# Antibody mutations against a Laceyella DUF4879 domain-containing protein

The target was a DUF4879 domain-containing protein from Laceyella.

Target sequence: MKGMVFMVKKGKGCTYALVTAMLLSGFAFPSVAGAAVTGHVYWSGAGVLYPGESIHSGKVFLPKGTKVLEITQIASGRDGEDPWQGSYEIKLLNRRGQVVDSCLGDNYNFQTTGECYLEGAKTGIHEVQITNLSSPEMNVLSAKLRD

Starting antibody Fv, numbered sequentially along each chain: VH: EVQLVESGGGLVQPGGSLRLSCAASGFTLSDYEINWVRQAPGKGLEWVGEIRAKARGSTTHYAESVKGRFTISRDDSKNSLYLQMNSLKTEDTAVYYCARLEDYWSSPGLDDRTQGPWGQGTTVTVSS VL: DIVMTQTPLSLSVTPGQPASISCKSSQSLVYERDVSPLNWVLQKPGQSPQRLIYEASKRLSGVPDRFSGSGSGTDFTLKISRVEAEDVGVYYCMQEFNFITFGQGTKLEIK

The predicted pose of the binder on its target:
Amino acid sequence: MKGMVFMVKKGKGCTYALVTAMLLSGFAFPSVAGAAVTGHVYWSGAGVLYPGESIHSGKVFLPKGTKVLEITQIASGRDGEDPWQGSYEIKLLNRRGQVVDSCLGDNYNFQTTGECYLEGAKTGIHEVQITNLSSPEMNVLSAKLRD
Amino acid sequence: EVQLVESGGGLVQPGGSLRLSCAASGFTLSDYEINWVRQAPGKGLEWVGEIRAKARGSTTHYAESVKGRFTISRDDSKNSLYLQMNSLKTEDTAVYYCARLEDYWSSPGLDDRTQGPWGQGTTVTVSS
Amino acid sequence: DIVMTQTPLSLSVTPGQPASISCKSSQSLVYERDVSPLNWVLQKPGQSPQRLIYEASKRLSGVPDRFSGSGSGTDFTLKISRVEAEDVGVYYCMQEFNFITFGQGTKLEIK
Repeated sequence: MKGMVFMVKKGKGCTYALVTAMLLSGFAFPSVAGAAVTGHVYWSGAGVLYPGESIHSGKVFLPKGTKVLEITQIASGRDGEDPWQGSYEIKLLNRRGQVVDSCLGDNYNFQTTGECYLEGAKTGIHEVQITNLSSPEMNVLSAKLRD
Repeated sequence: EVQLVESGGGLVQPGGSLRLSCAASGFTLSDYEINWVRQAPGKGLEWVGEIRAKARGSTTHYAESVKGRFTISRDDSKNSLYLQMNSLKTEDTAVYYCARLEDYWSSPGLDDRTQGPWGQGTTVTVSS
Repeated sequence: DIVMTQTPLSLSVTPGQPASISCKSSQSLVYERDVSPLNWVLQKPGQSPQRLIYEASKRLSGVPDRFSGSGSGTDFTLKISRVEAEDVGVYYCMQEFNFITFGQGTKLEIK
């Protein structure tokens, strides 16, 4: 069984819910046209993060409005029966370095894909930061900042 | 007291490569965003690219006219940055400056917006 | 890219007289209420460029108060209330709203 995880913003953070993904062959067929990109992709990235390390997008010009950080990742290095490996944070920063919005997520030792809804961007230069807070190793396979 | 000094300019043929250096003294280079700006003979200023402070991940950004051909890097142990220029074209002929432009992120309440140093420039000539 | 258009491209001024330079951007530079990241830069003959004005209207330390900047959105102005001989050079507007681009420059000469 392969878990599907999504982030739900809750005030200053995202809350994961583990969702068992089942192939609904009847309904999934018309909507499976490869990876669905529903809006403009402003930035994409990948990388391996040890505790306290961050991926920085650099300067990204964003139009006003809500953005989505879509992230696919897998973590490792924590022993035991619990698949939980630690936590991470996604921040959207404006030109002045102020946090516009953020999400808090959990890492597991299996691959997950989630969405962080980042609200309140004004038109202008921003930066996204993805920080491994506590997992021994967080492998970000894909991160995309999009509409 | 603070200085930036460029070096490494010269004559190079189209398609060739050249590496410019920018040495900083009087301040820690990796704490600041540093920009390359060029000026073709008899022309105005043109932004080439930047490298952000280490605290911002040392990310780089380039003007479209040089993207894919030029690379900015920094060596913190030498307090220096570099502009690697590949696949040079005649329109790359210019005086190249490195400049410390103040980063909004480092001084949000800001007192010292005095001009950061610009180097004296180094001349690159791309000609057959 | 944001295109910055300066007028005039050349200016000849009698000492003591005012000067005014216009800069127009191809798109609005409205950044987070109250801030336009528009700069004015001077390159004196034989020298490296130096910034005079930031955030459209704020003077850097050491810049004489005869220099003033104004404007927001797409239209910006640099004024020199009384031009002095030391003011000769080329003036550039420089936007940093979306990366950096310069205007074409305005050459100021003494008549």

All structures and binding effects were computed, not measured.

## 1. Light-chain p.Glu32Ser

Light-chain p.Glu32Ser ranked far worse than the starting design, which remained the baseline. In CDR-L1, Glu32 had hydrogen-bonded to target Asn94. Serine is shorter and uncharged, so reach or charge may have mattered, but the variant could not be placed reliably on the target.

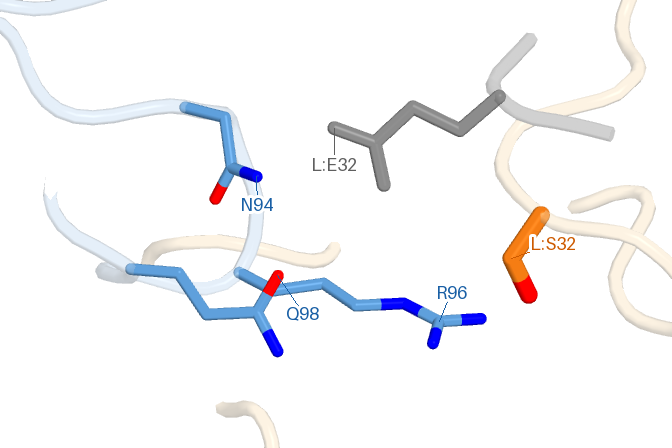
Light-chain p.Glu32Ser laid onto the earlier pose, with the old side chain gray, the new one orange and target Asn94, Arg96 and Gln98 blue. Each close-up shows one of several predicted models, with close polar atoms joined by dashes; the text goes by what most predictions agree on, which may be fewer bonds.

## 2. Light-chain p.Tyr31Asp

Light-chain p.Tyr31Asp gave a large predicted gain and became the baseline. The CDR-L1 tyrosine had rested against target Arg95 and Gly124, hydrogen-bonding to the Arg95 backbone. Aspartate instead formed salt bridges with target Arg95 and Arg96, and light-chain Glu32 also paired with Arg96. Matching this basic loop with negative charge probably outweighed a lost backbone hydrogen bond from light-chain Glu96 and the new proximity of light-chain Arg33 to target Arg96.

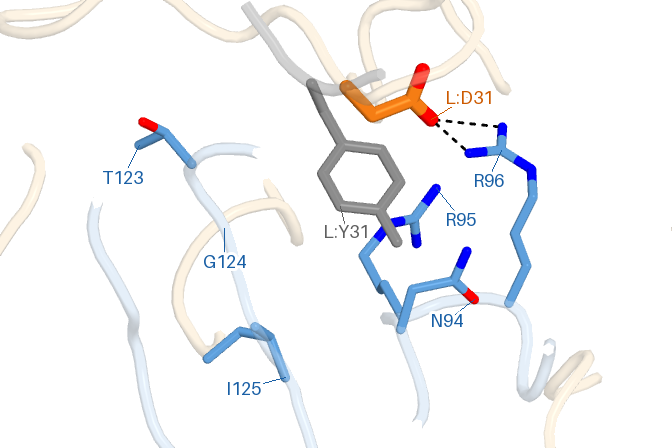
Light-chain p.Tyr31Asp beside target Arg95, Arg96 and Gly124.

## 3. Light-chain p.Asn98Val

The light-chain p.Asn98Val variant ranked worse and was dropped. Valine touched target Phe61 as the CDR-L3 asparagine had, but neighbouring light-chain Phe97 left that ring and met target Arg95. Losing the aromatic pairing may have cost more than the new contacts elsewhere returned.

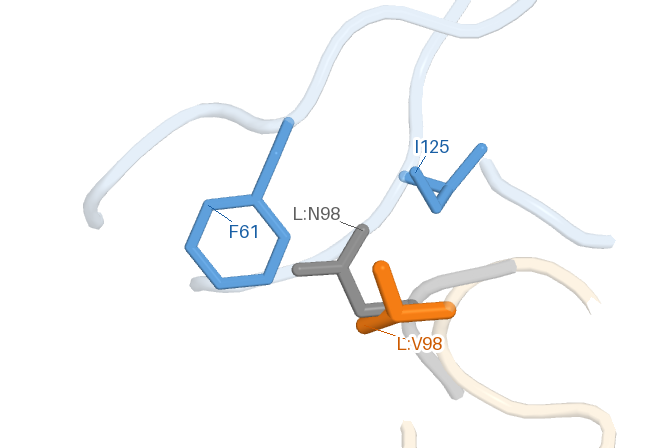
Light-chain p.Asn98Val with target Phe61 and Ile125.

## 4. Light-chain p.Phe97Asp

A large predicted loss followed light-chain p.Phe97Asp, and the baseline stood. The CDR-L3 phenylalanine had lain against target Phe61 and Gly124. No dependable bound structure emerged, though a small, charged side chain would plausibly be a poor substitute beside an aromatic ring.

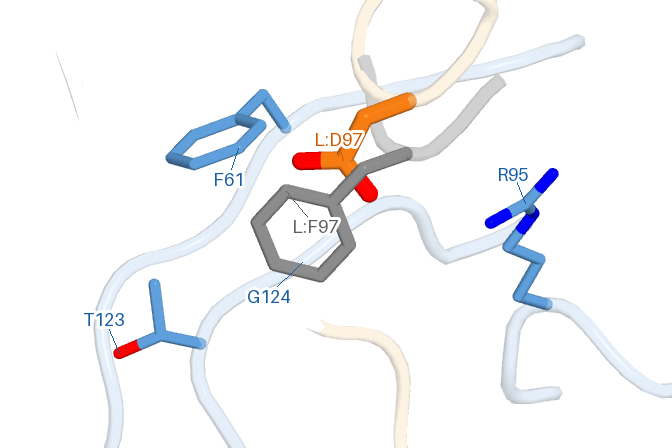
Light-chain p.Phe97Asp near target Phe61 and Gly124.

## 5. Light-chain p.Phe97Met + p.Phe99Lys

Together, light-chain p.Phe97Met + p.Phe99Lys ranked far worse, and neither was kept. In CDR-L3, Phe97 had contacted target Phe61 and Gly124, while Phe99 had leaned on target Lys59. The new binding geometry was uncertain. Methionine lacks the flat ring and lysine could repel Lys59, but their effects could not be separated.

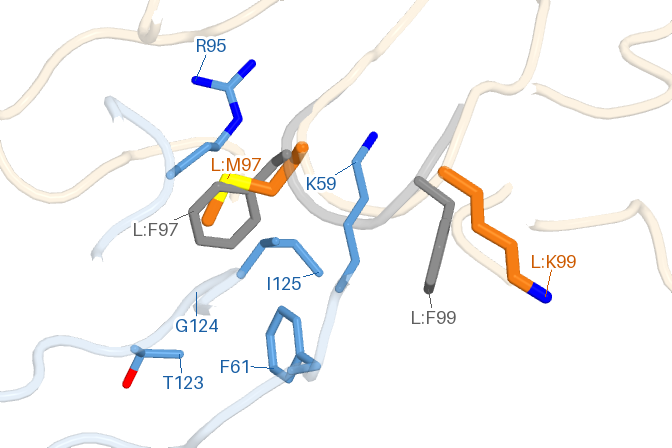
Light-chain p.Phe97Met + p.Phe99Lys with target Lys59, Phe61 and Gly124.

## 6. Heavy-chain p.Arg52Leu + light-chain p.Pro37Leu

Heavy-chain p.Arg52Leu + light-chain p.Pro37Leu ranked better, and both entered the baseline. In CDR-H2, Arg52 had formed a salt bridge with target Glu127 but held its positive charge close to target Lys59. Leucine gave up the bridge and still touched Lys59, presumably relieving repulsion.

In CDR-L1, Leu37 contacted target Arg95 as proline had. That arginine gained hydrogen bonds to the backbone of light-chain Glu96 and Phe97 while losing its bridge to light-chain Asp31. Either mutation, or both, could have produced the gain.

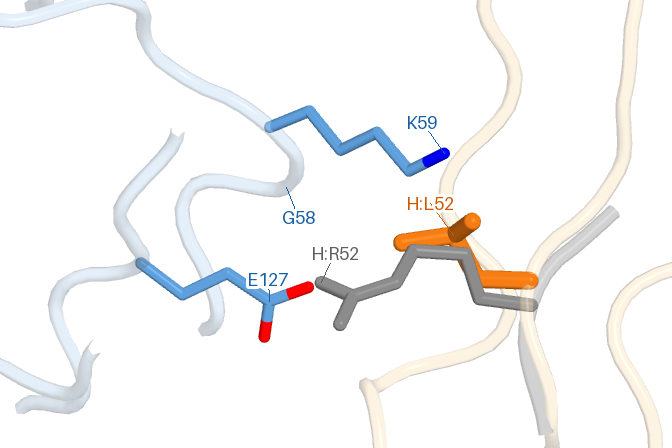
Heavy-chain p.Arg52Leu beside target Gly58, Lys59 and Glu127.

## 7. Heavy-chain p.Trp105Leu

Heavy-chain p.Trp105Leu ranked about level with the baseline and was not adopted. The CDR-H3 tryptophan had spanned target Leu93, Arg95, Gly97 and Glu127. Leucine met Arg95 and Arg96, while heavy-chain Tyr104 lost contact with the latter. A smaller hydrophobic side chain apparently sufficed.

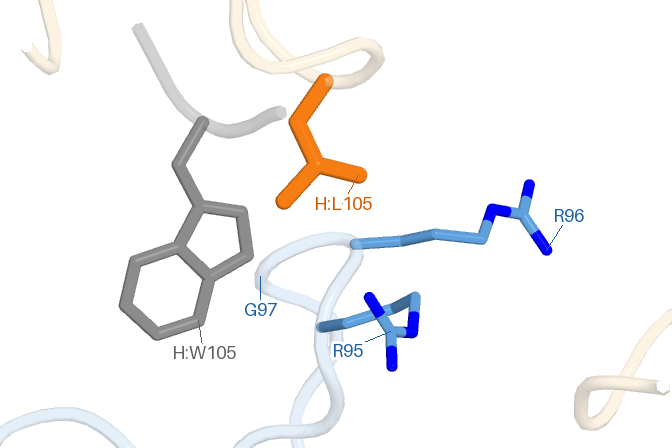
Heavy-chain p.Trp105Leu near target Arg95, Arg96 and Gly97, with the old binder laid onto the new pose.

## 8. Light-chain p.Glu32Asp + p.Asn98Arg

Light-chain p.Glu32Asp + p.Asn98Arg made little predicted difference, leaving the baseline unchanged. Aspartate preserved the salt bridge to target Arg96 and the contact with target Lys122, and arginine touched target Phe61 as asparagine had. Those conserved interactions may explain the tie.

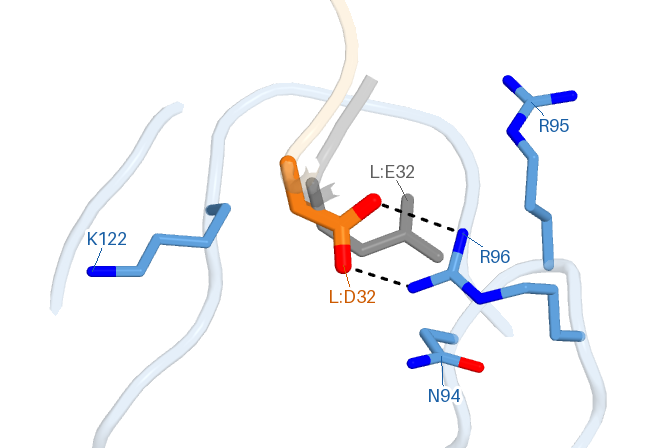
Light-chain p.Glu32Asp with target Asn94, Arg96 and Lys122.

## 9. Heavy-chain p.Glu50Asp

The ranking was essentially unchanged by heavy-chain p.Glu50Asp, so glutamate stayed. The shorter CDR-H2 acid lost its packing against target Lys59 but retained the salt bridge, suggesting that charge mattered more than length.

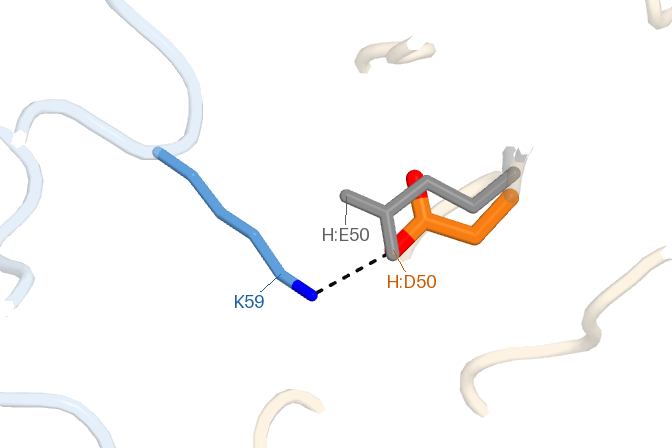
Heavy-chain p.Glu50Asp beside target Lys59.

## 10. Light-chain p.Glu32Leu

Light-chain p.Glu32Leu brought a predicted loss and was set aside. Leucine kept the contact with target Lys122 and added one with Asn94, but could not form glutamate's salt bridge to Arg96. Nonpolar packing seemed an inadequate replacement for an acid facing these basic loops.

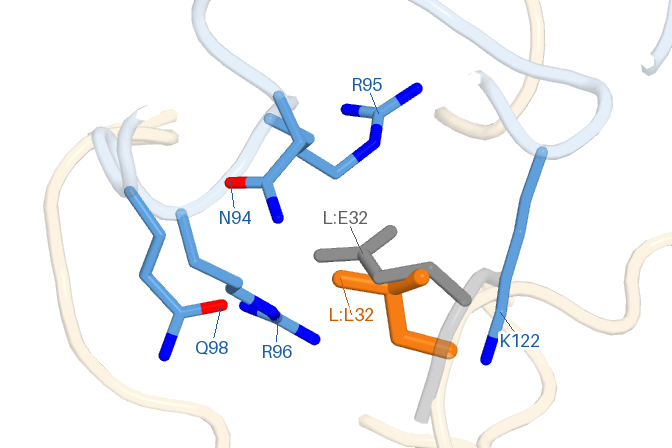
Light-chain p.Glu32Leu among target Asn94, Arg96 and Lys122.

## 11. Heavy-chain p.Arg56Tyr

With heavy-chain p.Arg56Tyr, the design ranked far worse, and the baseline held. The CDR-H2 arginine had formed a salt bridge with Glu127 on a target strand, whereas tyrosine merely rested against it. Heavy-chain Thr59 also lost contact with target His56. The missing charge pair was a likely cause.

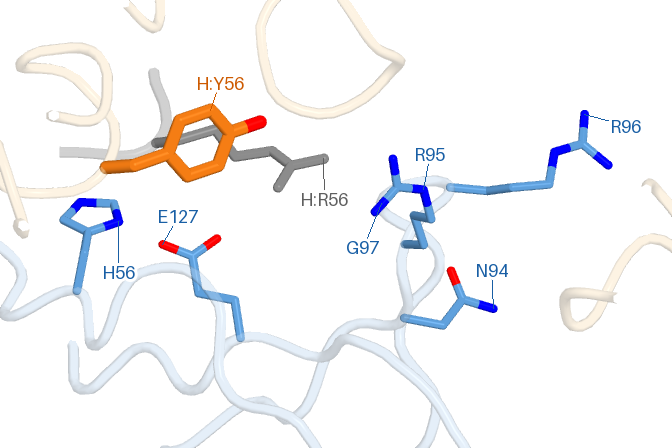
Heavy-chain p.Arg56Tyr with target His56, Asn94 and Glu127.

## 12. Light-chain p.Arg33Asn

Light-chain p.Arg33Asn produced a predicted gain and was carried forward. The CDR-L1 arginine had pressed against target Arg96, bringing like charges together. Neutral asparagine maintained the contact, probably without that penalty. The gain came even though heavy-chain Arg56 now lay near the positive charge of target Lys59.

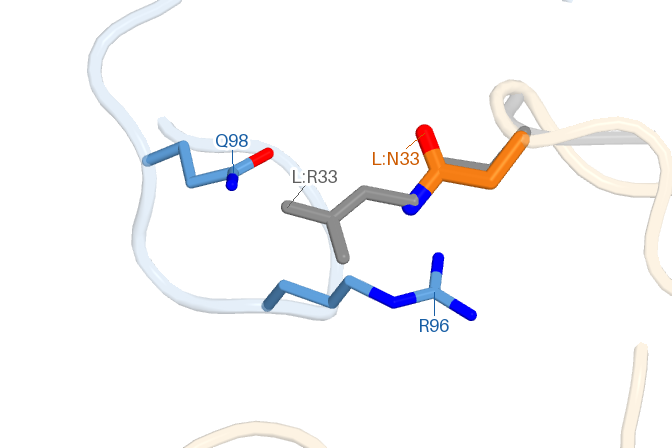
Light-chain p.Arg33Asn beside target Arg96 and Gln98.

## 13. Heavy-chain p.Leu52Asp

Heavy-chain p.Leu52Asp ranked worse than the new baseline and was discarded. Leucine had sat against target Lys59, but aspartate only grazed Gly58 and Lys59, and heavy-chain Glu50 lost its packing and salt bridge with that lysine. Although opposite charges attract, another acid may have disturbed a site already served by heavy-chain Glu33 and Glu50.

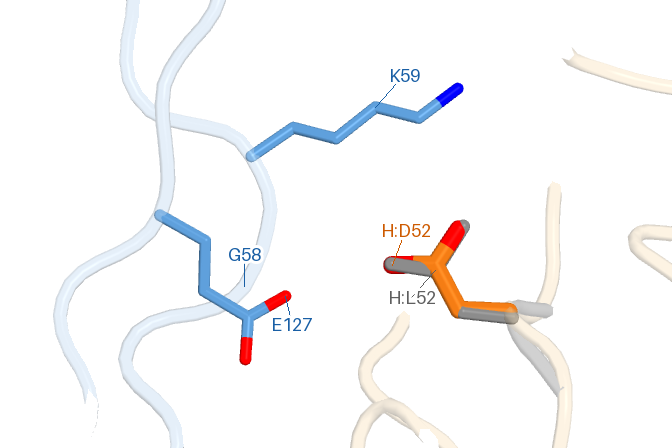
Heavy-chain p.Leu52Asp near target Gly58, Lys59 and Glu127.

## 14. Light-chain p.Val35Trp

The outcome of light-chain p.Val35Trp was a predicted loss, so valine remained. This CDR-L1 position had made no consistent target contact, and tryptophan only brushed target Arg96. Meanwhile, heavy-chain Trp105 traded target Leu93 and Gly97 for Lys59, Arg95 and Ile125. The contacts did not clearly explain the loss.

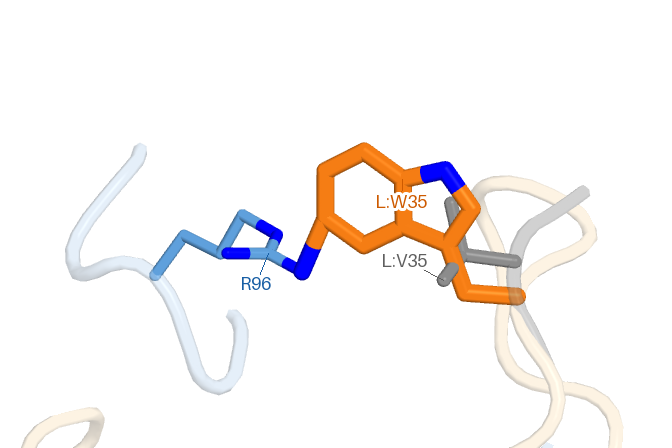
Light-chain p.Val35Trp with target Arg96.

## 15. Heavy-chain p.Arg56Asn

Heavy-chain p.Arg56Asn ranked worse and was not retained. Asparagine removed the like charge near target Lys59 but replaced the salt bridge to target Glu127 with a hydrogen bond, and heavy-chain Trp105 shifted its contacts. Unlike light-chain Arg33, this arginine had an acidic partner on the target, whose attraction apparently outweighed the repulsion.

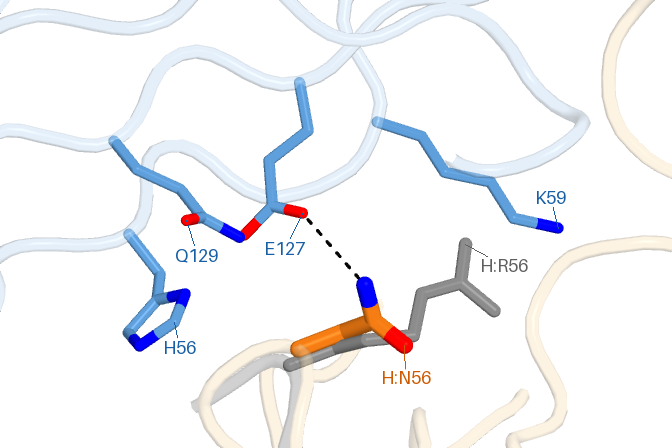
Heavy-chain p.Arg56Asn beside target Lys59 and Glu127.

## 16. Heavy-chain p.Arg56Tyr

Repeated on the baseline carrying light-chain Asn33, heavy-chain p.Arg56Tyr gave a predicted loss and was left out. Tyrosine again lay against target Glu127 without a salt bridge, and heavy-chain Trp105 moved off target Leu93 and Gly97 toward Lys59, Asn94 and Arg95. The result supported a preference for positive charge opposite Glu127.

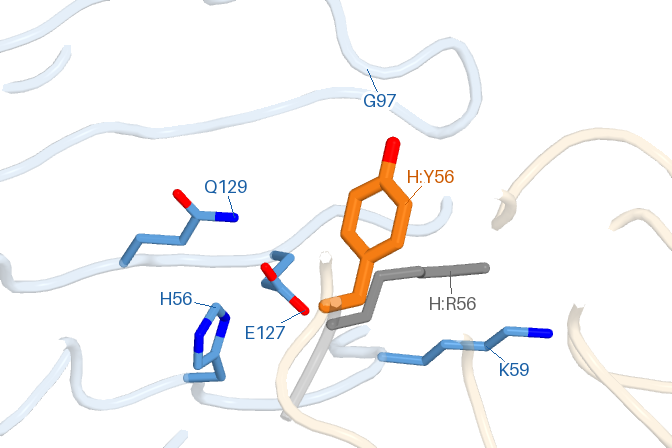
Heavy-chain p.Arg56Tyr near target Lys59, Gly97 and Glu127.

## 17. Heavy-chain p.Thr59Leu + light-chain p.Glu32Thr

Heavy-chain p.Thr59Leu + light-chain p.Glu32Thr ranked far worse, and both were dropped. In CDR-H2, leucine touched target His56 and Ser57 where threonine had touched His56 and Gly58. Target Lys59 lost its contact with heavy-chain Leu52 and its backbone hydrogen bond to heavy-chain His61.

Light-chain Thr32 made a backbone hydrogen bond with target Lys122 but lacked glutamate's bonds to Asn94 and Arg96. Losing that acid probably contributed, although neither mutation was tested alone.

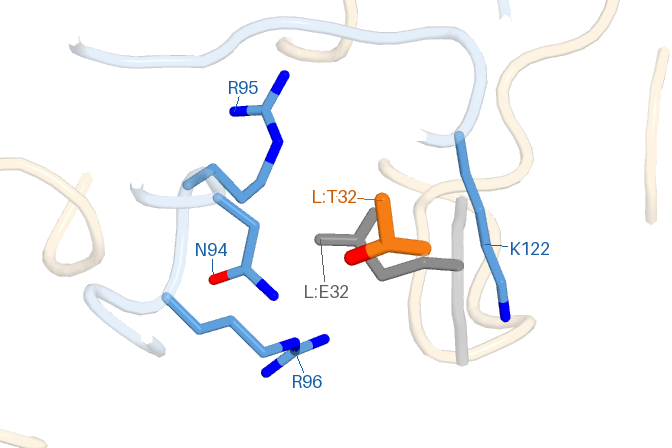
Light-chain p.Glu32Thr with target Asn94, Arg96 and Lys122.

## The best design and what the predictions favored

The best design came from variant 12 and ranked far better than the start. It carried heavy-chain p.Arg52Leu and light-chain p.Tyr31Asp + p.Arg33Asn + p.Pro37Leu, and its interface was predicted with confidence.

Final sequence: VH: EVQLVESGGGLVQPGGSLRLSCAASGFTLSDYEINWVRQAPGKGLEWVGEILAKARGSTTHYAESVKGRFTISRDDSKNSLYLQMNSLKTEDTAVYYCARLEDYWSSPGLDDRTQGPWGQGTTVTVSS VL: DIVMTQTPLSLSVTPGQPASISCKSSQSLVDENDVSLLNWVLQKPGQSPQRLIYEASKRLSGVPDRFSGSGSGTDFTLKISRVEAEDVGVYYCMQEFNFITFGQGTKLEIK

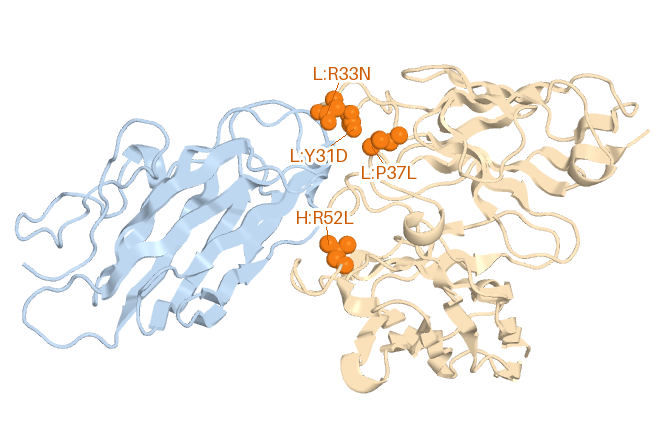
The final complex, with the target pale blue, the binder pale orange and side chains that differ from the start as orange spheres.

Facing the target's Asn94–Arg96 loop, the predictions favored acids at light-chain positions 31 and 32 and neutral asparagine at 33. Light-chain Leu37 and the CDR-L3 backbone held target Arg95, while heavy-chain position 105 accepted tryptophan or leucine. Against target Phe61, aromatic light-chain Phe97 was preferred.

Around target Lys59, the favored arrangement combined heavy-chain Glu33 and either acid at position 50 with packing from heavy-chain Leu52, heavy-chain framework His61 and light-chain Phe99. Heavy-chain Thr59 covered nearby target His56 and Gly58, and target Glu127 was best matched by positively charged heavy-chain Arg56.

The predictions argued against removing the charge at light-chain 32 or heavy-chain 56, replacing the CDR-L3 phenylalanines, adding an acid at heavy-chain 52, or placing valine at light-chain 98 or tryptophan at light-chain 35.